User: The target is a bacterial DUF302 domain-containing protein: MLYQLKTRKKILDVARDLEAAAQRHKFGIMGVIDLRAKMQEKGVAYDRDCLIVEVCNPQQAKKVLENHPEISTVLPCRISLYAEGGEVVVATIKPTAMMEMFRAAGLDETARDVERTLTVIMEEACR

The starting nanobody is: QVQLVESGGGLVQPGRSLRLSCAASGYTLRYFIMAWYRQAPGKQRELVASINSGGKANYADSVKGRFTISRDNGKNTVYLQMNSLKPEDTAVYYCNVYRYDYWGQGTQVTVSS

Here is the predicted structure of the unmutated complex.
Amino acid sequence: MLYQLKTRKKILDVARDLEAAAQRHKFGIMGVIDLRAKMQEKGVAYDRDCLIVEVCNPQQAKKVLENHPEISTVLPCRISLYAEGGEVVVATIKPTAMMEMFRAAGLDETARDVERTLTVIMEEACR
Amino acid sequence: QVQLVESGGGLVQPGRSLRLSCAASGYTLRYFIMAWYRQAPGKQRELVASINSGGKANYADSVKGRFTISRDNGKNTVYLQMNSLKPEDTAVYYCNVYRYDYWGQGTQVTVSS
């Protein structure tokens, strides 16, 4: 269900390299969310670094949403970066697993293409 | 690589003002809380001010009303306007991505007659 990698790079260096890799592969960055910072602003103690990077290829999003607008509930694609044991875990839900969850049968090729590209992006960020 | 470079420090008389700048390169600051810390000789580094991605600021009690933190995401830069400077403000001032291990080299501020 998840695709994940680990790296010893510092988390903001991973985020920087992830954004650069996404751009090379024609994915736009829609935002970065610092969950630890958000919780601390609301007075919730939480000490694990955790970033959510939102990425989108608009052409692929259009293919999905034209006939399956309910899939917008899990878009844009999210890549999580979080600290674990001195490393950074880089993780995403596989697009193919998401399409199976929604029973979106006409989108298998689109899901595989997005998943292949996300895999490359994540691997480049961790190098 | 992500780098932060502070500037604007110097020697000034009590009651005067300085404006510090922190220029970032290698990655955008716009998503993150940015902070200024200071460290006087023989003392621990202390948080002076922070500013969230939306521009909301927080200050240490010792500088509230005198210092103003601001950001310009288009220039990838954070500022600290320091008014009504006191000898107690003498320190090396550091820019930081709040609660991450990304620091500038520091800029010296000295307030003395």

Reply: All structures and effects here come from comparing computed models of the complex, not from measurements.

User: Numbering each chain sequentially, might the nanobody's Y27F, Y102V variant be expected to bind the target more poorly?

Reply: Yes, poorer binding is expected. In the starting binder, Tyr27 in CDR1 hydrogen-bonds to target Glu19, while Tyr102 in CDR3 lies against target Lys10 and Leu12 and hydrogen-bonds to Asp13. Neither new side chain can form such bonds, but the variant has no reliable placement, and neither mutation can be blamed alone.

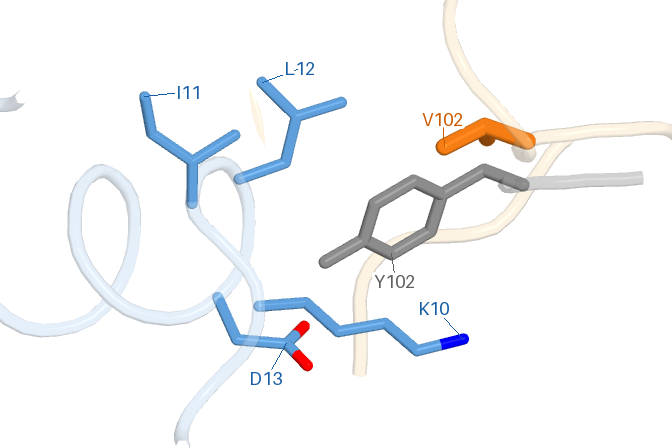
Y102V beside target Lys10, Leu12 and Asp13, with the old side chain gray, the new one orange and target residues blue. In every panel, a dashed line is a polar contact in that particular model; the description keeps to bonds found in a majority of the models.

User: What happens to binding when the binder carries Y27G and V97G?

Reply: Binding probably deteriorates. Binder Tyr27 rests on target Ala15, Arg16 and Glu19, and Val97 in CDR3 touches target Leu12. Glycine removes both side chains and may loosen the loops, though the modelled complex is too uncertain to show this.

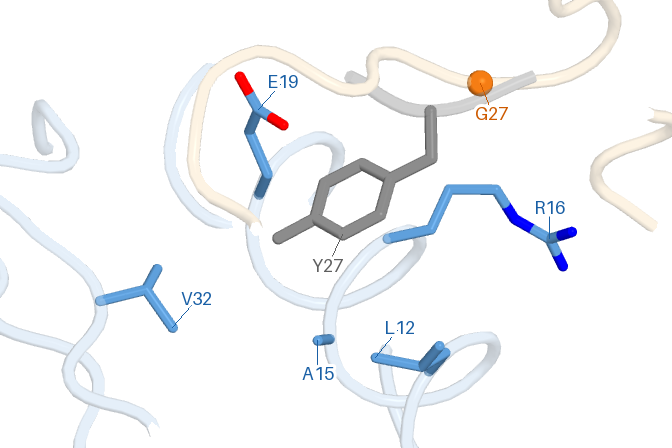
Y27G near target Ala15, Arg16 and Glu19.

User: Tell me whether the I33F, R99L variant gains or loses affinity.

Reply: It gains a great deal of predicted affinity and becomes the current lead. In CDR1, Phe33 keeps isoleucine's contacts with target Ala37 and Glu41 and also reaches Lys38. In CDR3, Arg99 has a salt bridge to target Asp47 but sits near the like-charged Arg36. Leu99 gives up the bridge, keeps the backbone hydrogen bond to target Arg36, and fits against Arg36, Ala37 and Gln40. Binder Asn52 also gains a hydrogen bond to target Glu41. Fuller packing and less repulsion may both contribute.

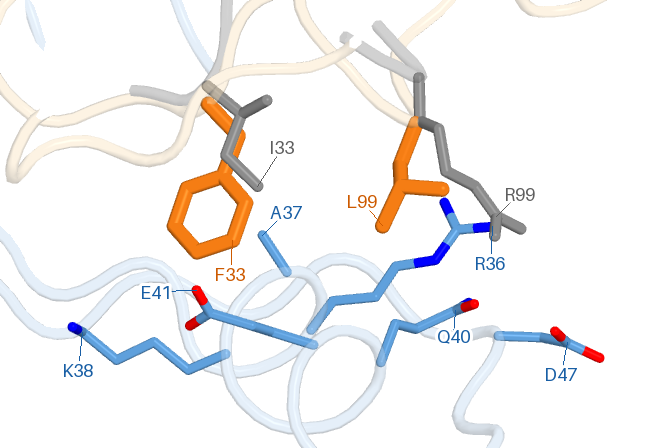
R99L and I33F with target Arg36, Ala37, Lys38, Gln40, Glu41 and Asp47.

User: Does F33T with L99G improve binding?

Reply: No, predicted binding is worse than the current lead's. Binder Thr33 only grazes target Glu41, and Gly99 keeps the backbone bond to target Arg36 without any of leucine's packing. This target helix seems to favor more nonpolar bulk.

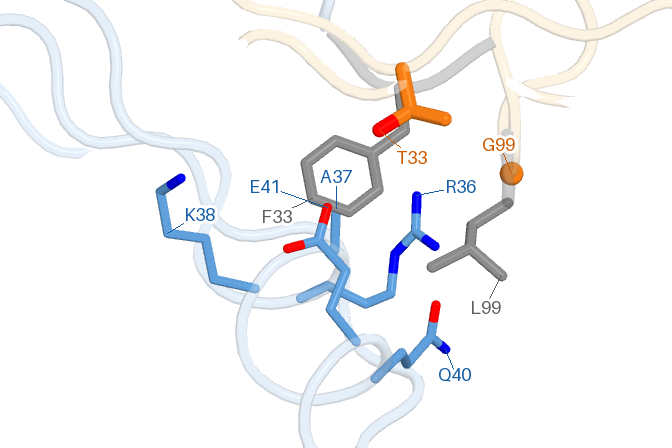
L99G and F33T facing target Arg36, Ala37, Gln40 and Glu41.

User: Might the L99Y, Y102L variant be expected to bind more poorly?

Reply: Yes, much poorer binding is expected. Tyrosine may be too large for leucine's place beside target Arg36 and Ala37, and leucine may cover target Lys10 and Leu12 less well than a ring. With no dependable model of this complex, both ideas are conjecture.

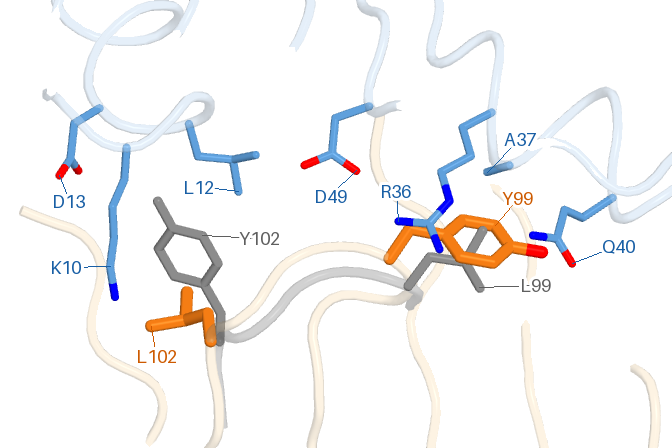
L99Y and Y102L, laid onto the earlier design's pose, near target Lys10, Leu12, Arg36 and Ala37.

User: What happens to binding with F32V and S53G?

Reply: It probably deteriorates sharply. Phe32 in CDR1 sits against target Leu12 and Leu51, whereas Ser53 in CDR2 only brushes target Lys38. Shrinking the hydrophobic ring is a plausible cause, but the mutations come together and the variant cannot be placed reliably.

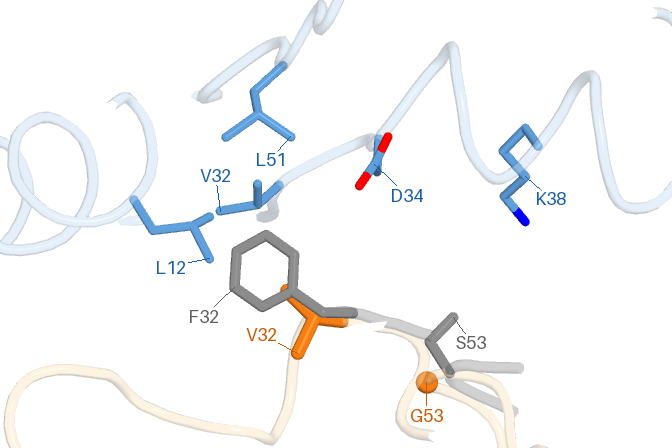
F32V and S53G with target Leu12, Lys38 and Leu51.

User: Tell me whether the S53D variant gains or loses affinity.

Reply: It gains predicted affinity, so S53D joins I33F and R99L in the current lead. Where serine hardly reaches target Lys38, aspartate forms a salt bridge, and that charge pairing likely explains the gain. Binder Tyr102 also picks up a hydrogen bond to the backbone of target Leu12.

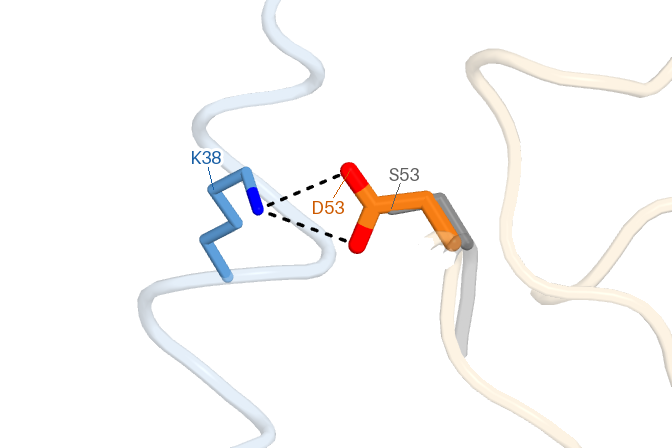
S53D beside target Lys38.

User: Does F33H improve binding?

Reply: No, it makes modelled binding worse. Histidine still meets target Ala37 and Glu41 but loses Lys38. Its smaller, more polar ring probably covers the helix less well than phenylalanine does.

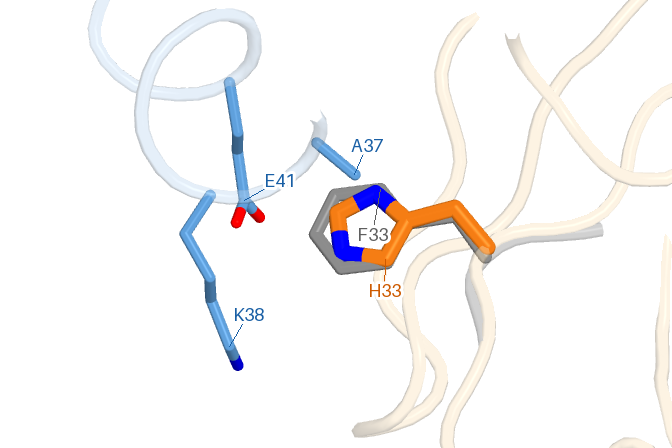
F33H with target Ala37, Lys38 and Glu41.

User: Might the F32L, F33R design be expected to bind more poorly?

Reply: Yes, weaker binding is expected. Binder Leu32 keeps target Leu12 but no longer reaches Leu51, and binder Arg33 only skims target Ala37 and Glu41. Arginine could in principle pair with that glutamate, yet no salt bridge appears to offset the lost packing.

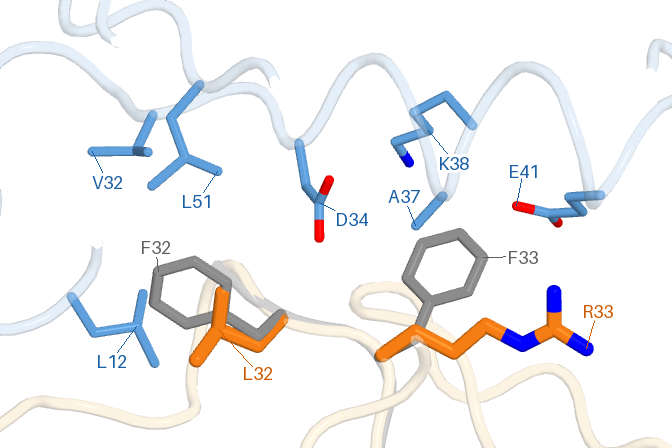
F32L and F33R near target Leu12, Ala37, Glu41 and Leu51.

User: What happens when the binder carries Y31L?

Reply: Binding probably deteriorates greatly. At this CDR1 position, leucine touches target Gly31 and Val32 just as tyrosine does, so the local contacts don't explain the drop. A flat ring may suit this strand better. There are also shifts elsewhere: binder Tyr102 loses target Lys10 and its bond to Leu12, while gaining a bond to Asp13.

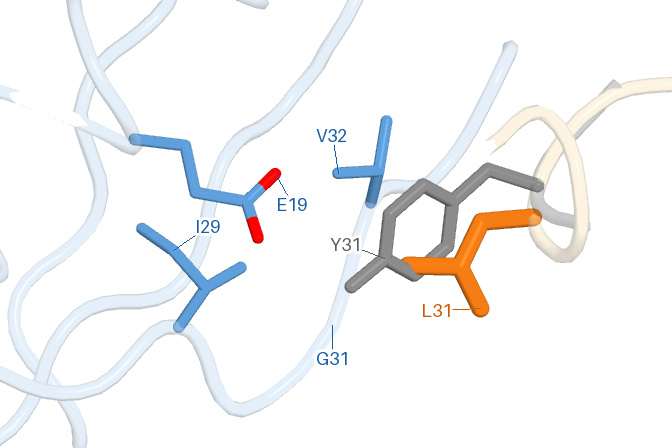
Y31L beside target Ile29, Gly31 and Val32.

User: Tell me whether the F33T, D53S variant gains or loses affinity.

Reply: It loses predicted affinity. Threonine trades phenylalanine's broad contact for a glancing one with target Ala37, and serine forfeits the salt bridge to target Lys38. Both losses probably matter, in line with the earlier designs.

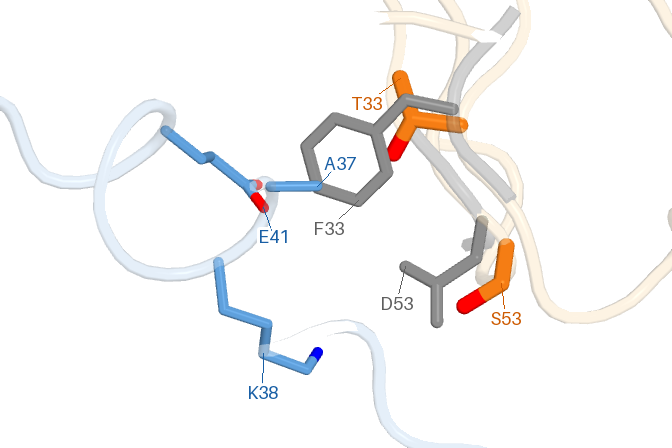
F33T and D53S with target Ala37, Lys38 and Glu41.

User: Does F33M with Y100V improve binding?

Reply: No, predicted binding is far worse. Tyr100 in CDR3 nestles among target Ile11, Leu12, Asp34 and Asp49 and hydrogen-bonds to Asp34, which valine's side chain cannot do. Methionine meanwhile replaces the ring facing target Ala37. No trustworthy arrangement emerges, and this design cannot separate the two effects.

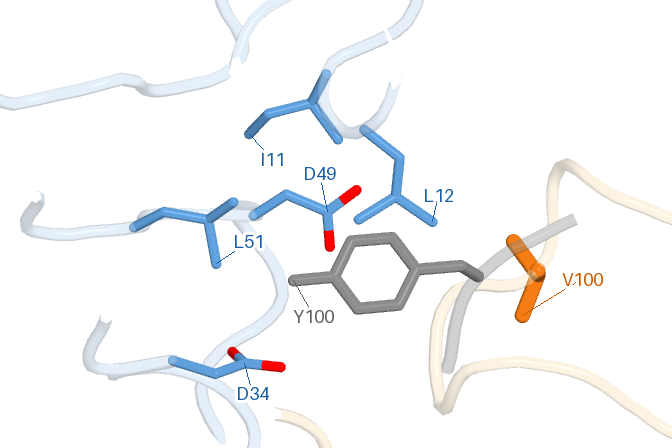
Y100V among target Ile11, Leu12, Asp34 and Asp49.

User: Might the L99V variant be expected to bind more poorly?

Reply: Yes, poorer binding is expected. Valine preserves the backbone bond and the contacts with target Arg36 and Gln40 but falls short of Ala37. Binder Tyr98 now touches that alanine, apparently without making up for leucine's reach.

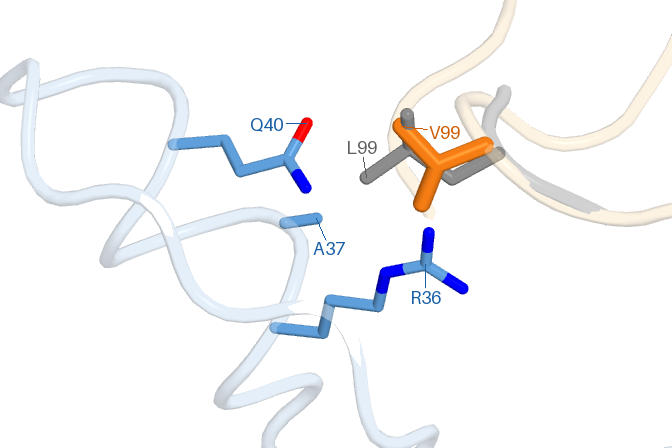
L99V beside target Arg36, Ala37 and Gln40.

User: What happens to binding with Y100V alone?

Reply: It probably deteriorates severely. Valine retains only a faint contact with target Leu12, losing Ile11, Asp49 and the hydrogen bond to Asp34. Binder Tyr27 also loses its bond to target Glu19, and binder Leu99 slips off target Ala37. This mutation suffices for a large loss without F33M, suggesting that Tyr100 anchors the binder.

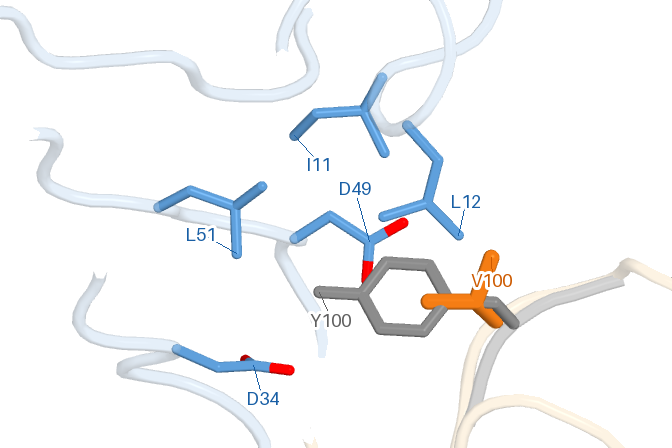
Y100V with target Ile11, Leu12, Asp34, Asp49 and Leu51.

User: Tell me whether the N52H, Y102Q variant gains or loses affinity.

Reply: It is predicted to lose affinity. In CDR2, His52 still touches target Glu41 but lacks asparagine's hydrogen bond. Binder Gln102 scarcely meets target Lys10 and abandons Leu12. Binder Tyr100 also loses its hold on target Asp34, so part of the cost may be indirect.

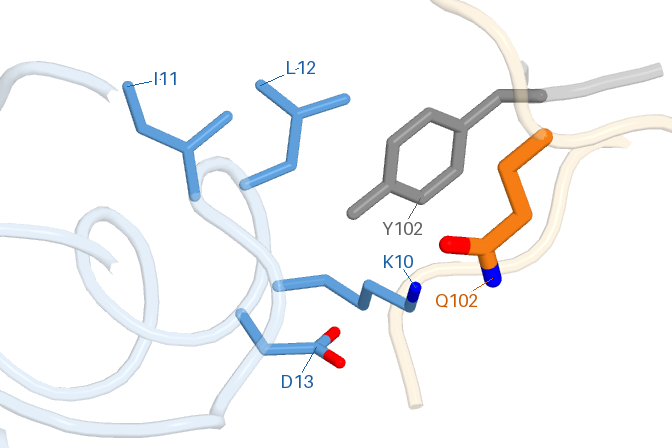
Y102Q near target Lys10, Leu12 and Asp13.

User: Does L99P improve binding?

Reply: No, computed binding is worse. Proline touches only target Arg36, losing Ala37, Gln40 and the backbone hydrogen bond. Its ring restricts the backbone and leaves no amide hydrogen, either of which could explain the missing bond. A new bond from binder Tyr98 to target Gln40 seems not to compensate.

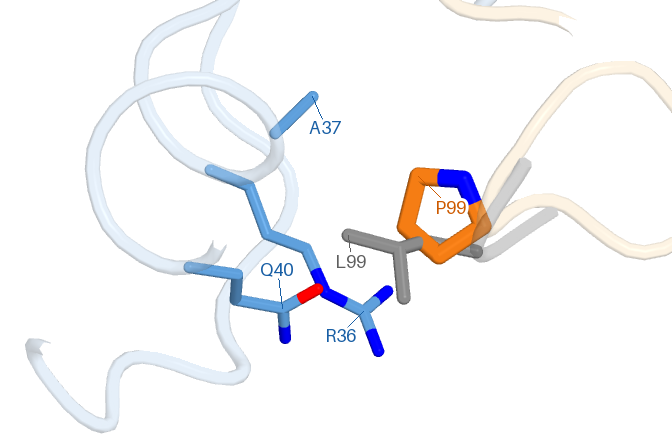
L99P facing target Arg36, Ala37 and Gln40.

User: Might the Y31L, D53Y design be expected to bind more poorly?

Reply: Yes, far poorer binding is expected. Its position on the target is uncertain, but Y31L is already costly alone, and tyrosine at binder position 53 removes the charge that pairs with target Lys38.

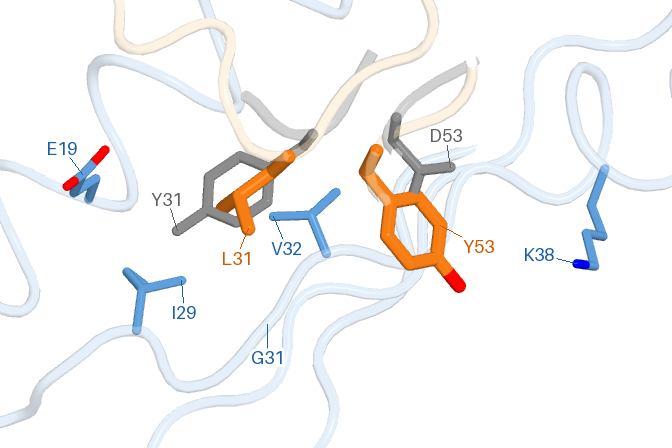
Y31L and D53Y with target Gly31, Val32 and Lys38.

User: What happens when the binder carries Y27F and M34L?

Reply: Binding probably improves, and this design becomes the current lead. Binder Phe27 gives up target Ala15 and the bond to Glu19, lying instead against Leu12 and Arg16. Binder Gln1 and Val2 now meet target Asp13, with Val2 also reaching Arg16. Neither methionine nor leucine at CDR1 position 34 steadily contacts the target, so any effect there is presumably indirect. The new packing may outweigh the lost bond, though neither mutation is isolated. The loss with Y27F and Y102V may therefore reflect Y102V or the different background.

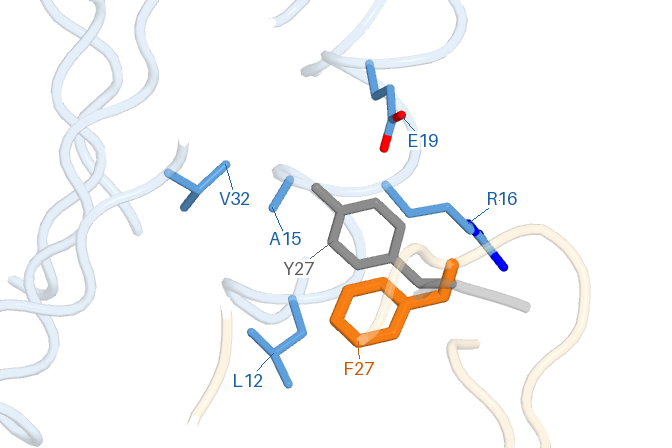
Y27F beside target Leu12, Ala15, Arg16 and Glu19.

User: Which design is best overall, and what does this target want?

Reply: The best carries Y27F, I33F, M34L, S53D and R99L, and is predicted to bind far better than the start, with a confidently modelled interface: QVQLVESGGGLVQPGRSLRLSCAASGFTLRYFFLAWYRQAPGKQRELVASINDGGKANYADSVKGRFTISRDNGKNTVYLQMNSLKPEDTAVYYCNVYLYDYWGQGTQVTVSS

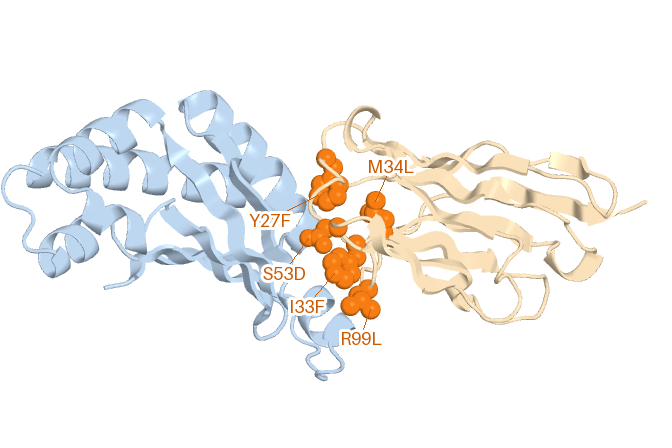
The whole final complex, with the target pale blue, the binder pale orange and side chains that differ from the start as orange spheres.

The predictions favor aromatic and nonpolar cover around target Leu12, supplied by binder Phe27, Phe32, Val97, Tyr100 and Tyr102. Single mutations argue most strongly for keeping binder Tyr100, which also bonds to target Asp34, and binder Tyr31, which lies on the target strand at Gly31 and Val32.

Along the target helix from Arg36 to Glu41, they favor phenylalanine at binder position 33 and leucine at 99. Beside these, they favor matched polar partners: binder Asp53 for target Lys38 and, less certainly, binder Asn52 for target Glu41. Binder Phe27 and Leu34 are supported only as a pair.

They disfavor swapping the binder's interface rings for smaller aliphatic side chains, putting polar or charged residues at 33, shortening Leu99 or replacing it with proline, and removing the negative charge at 53.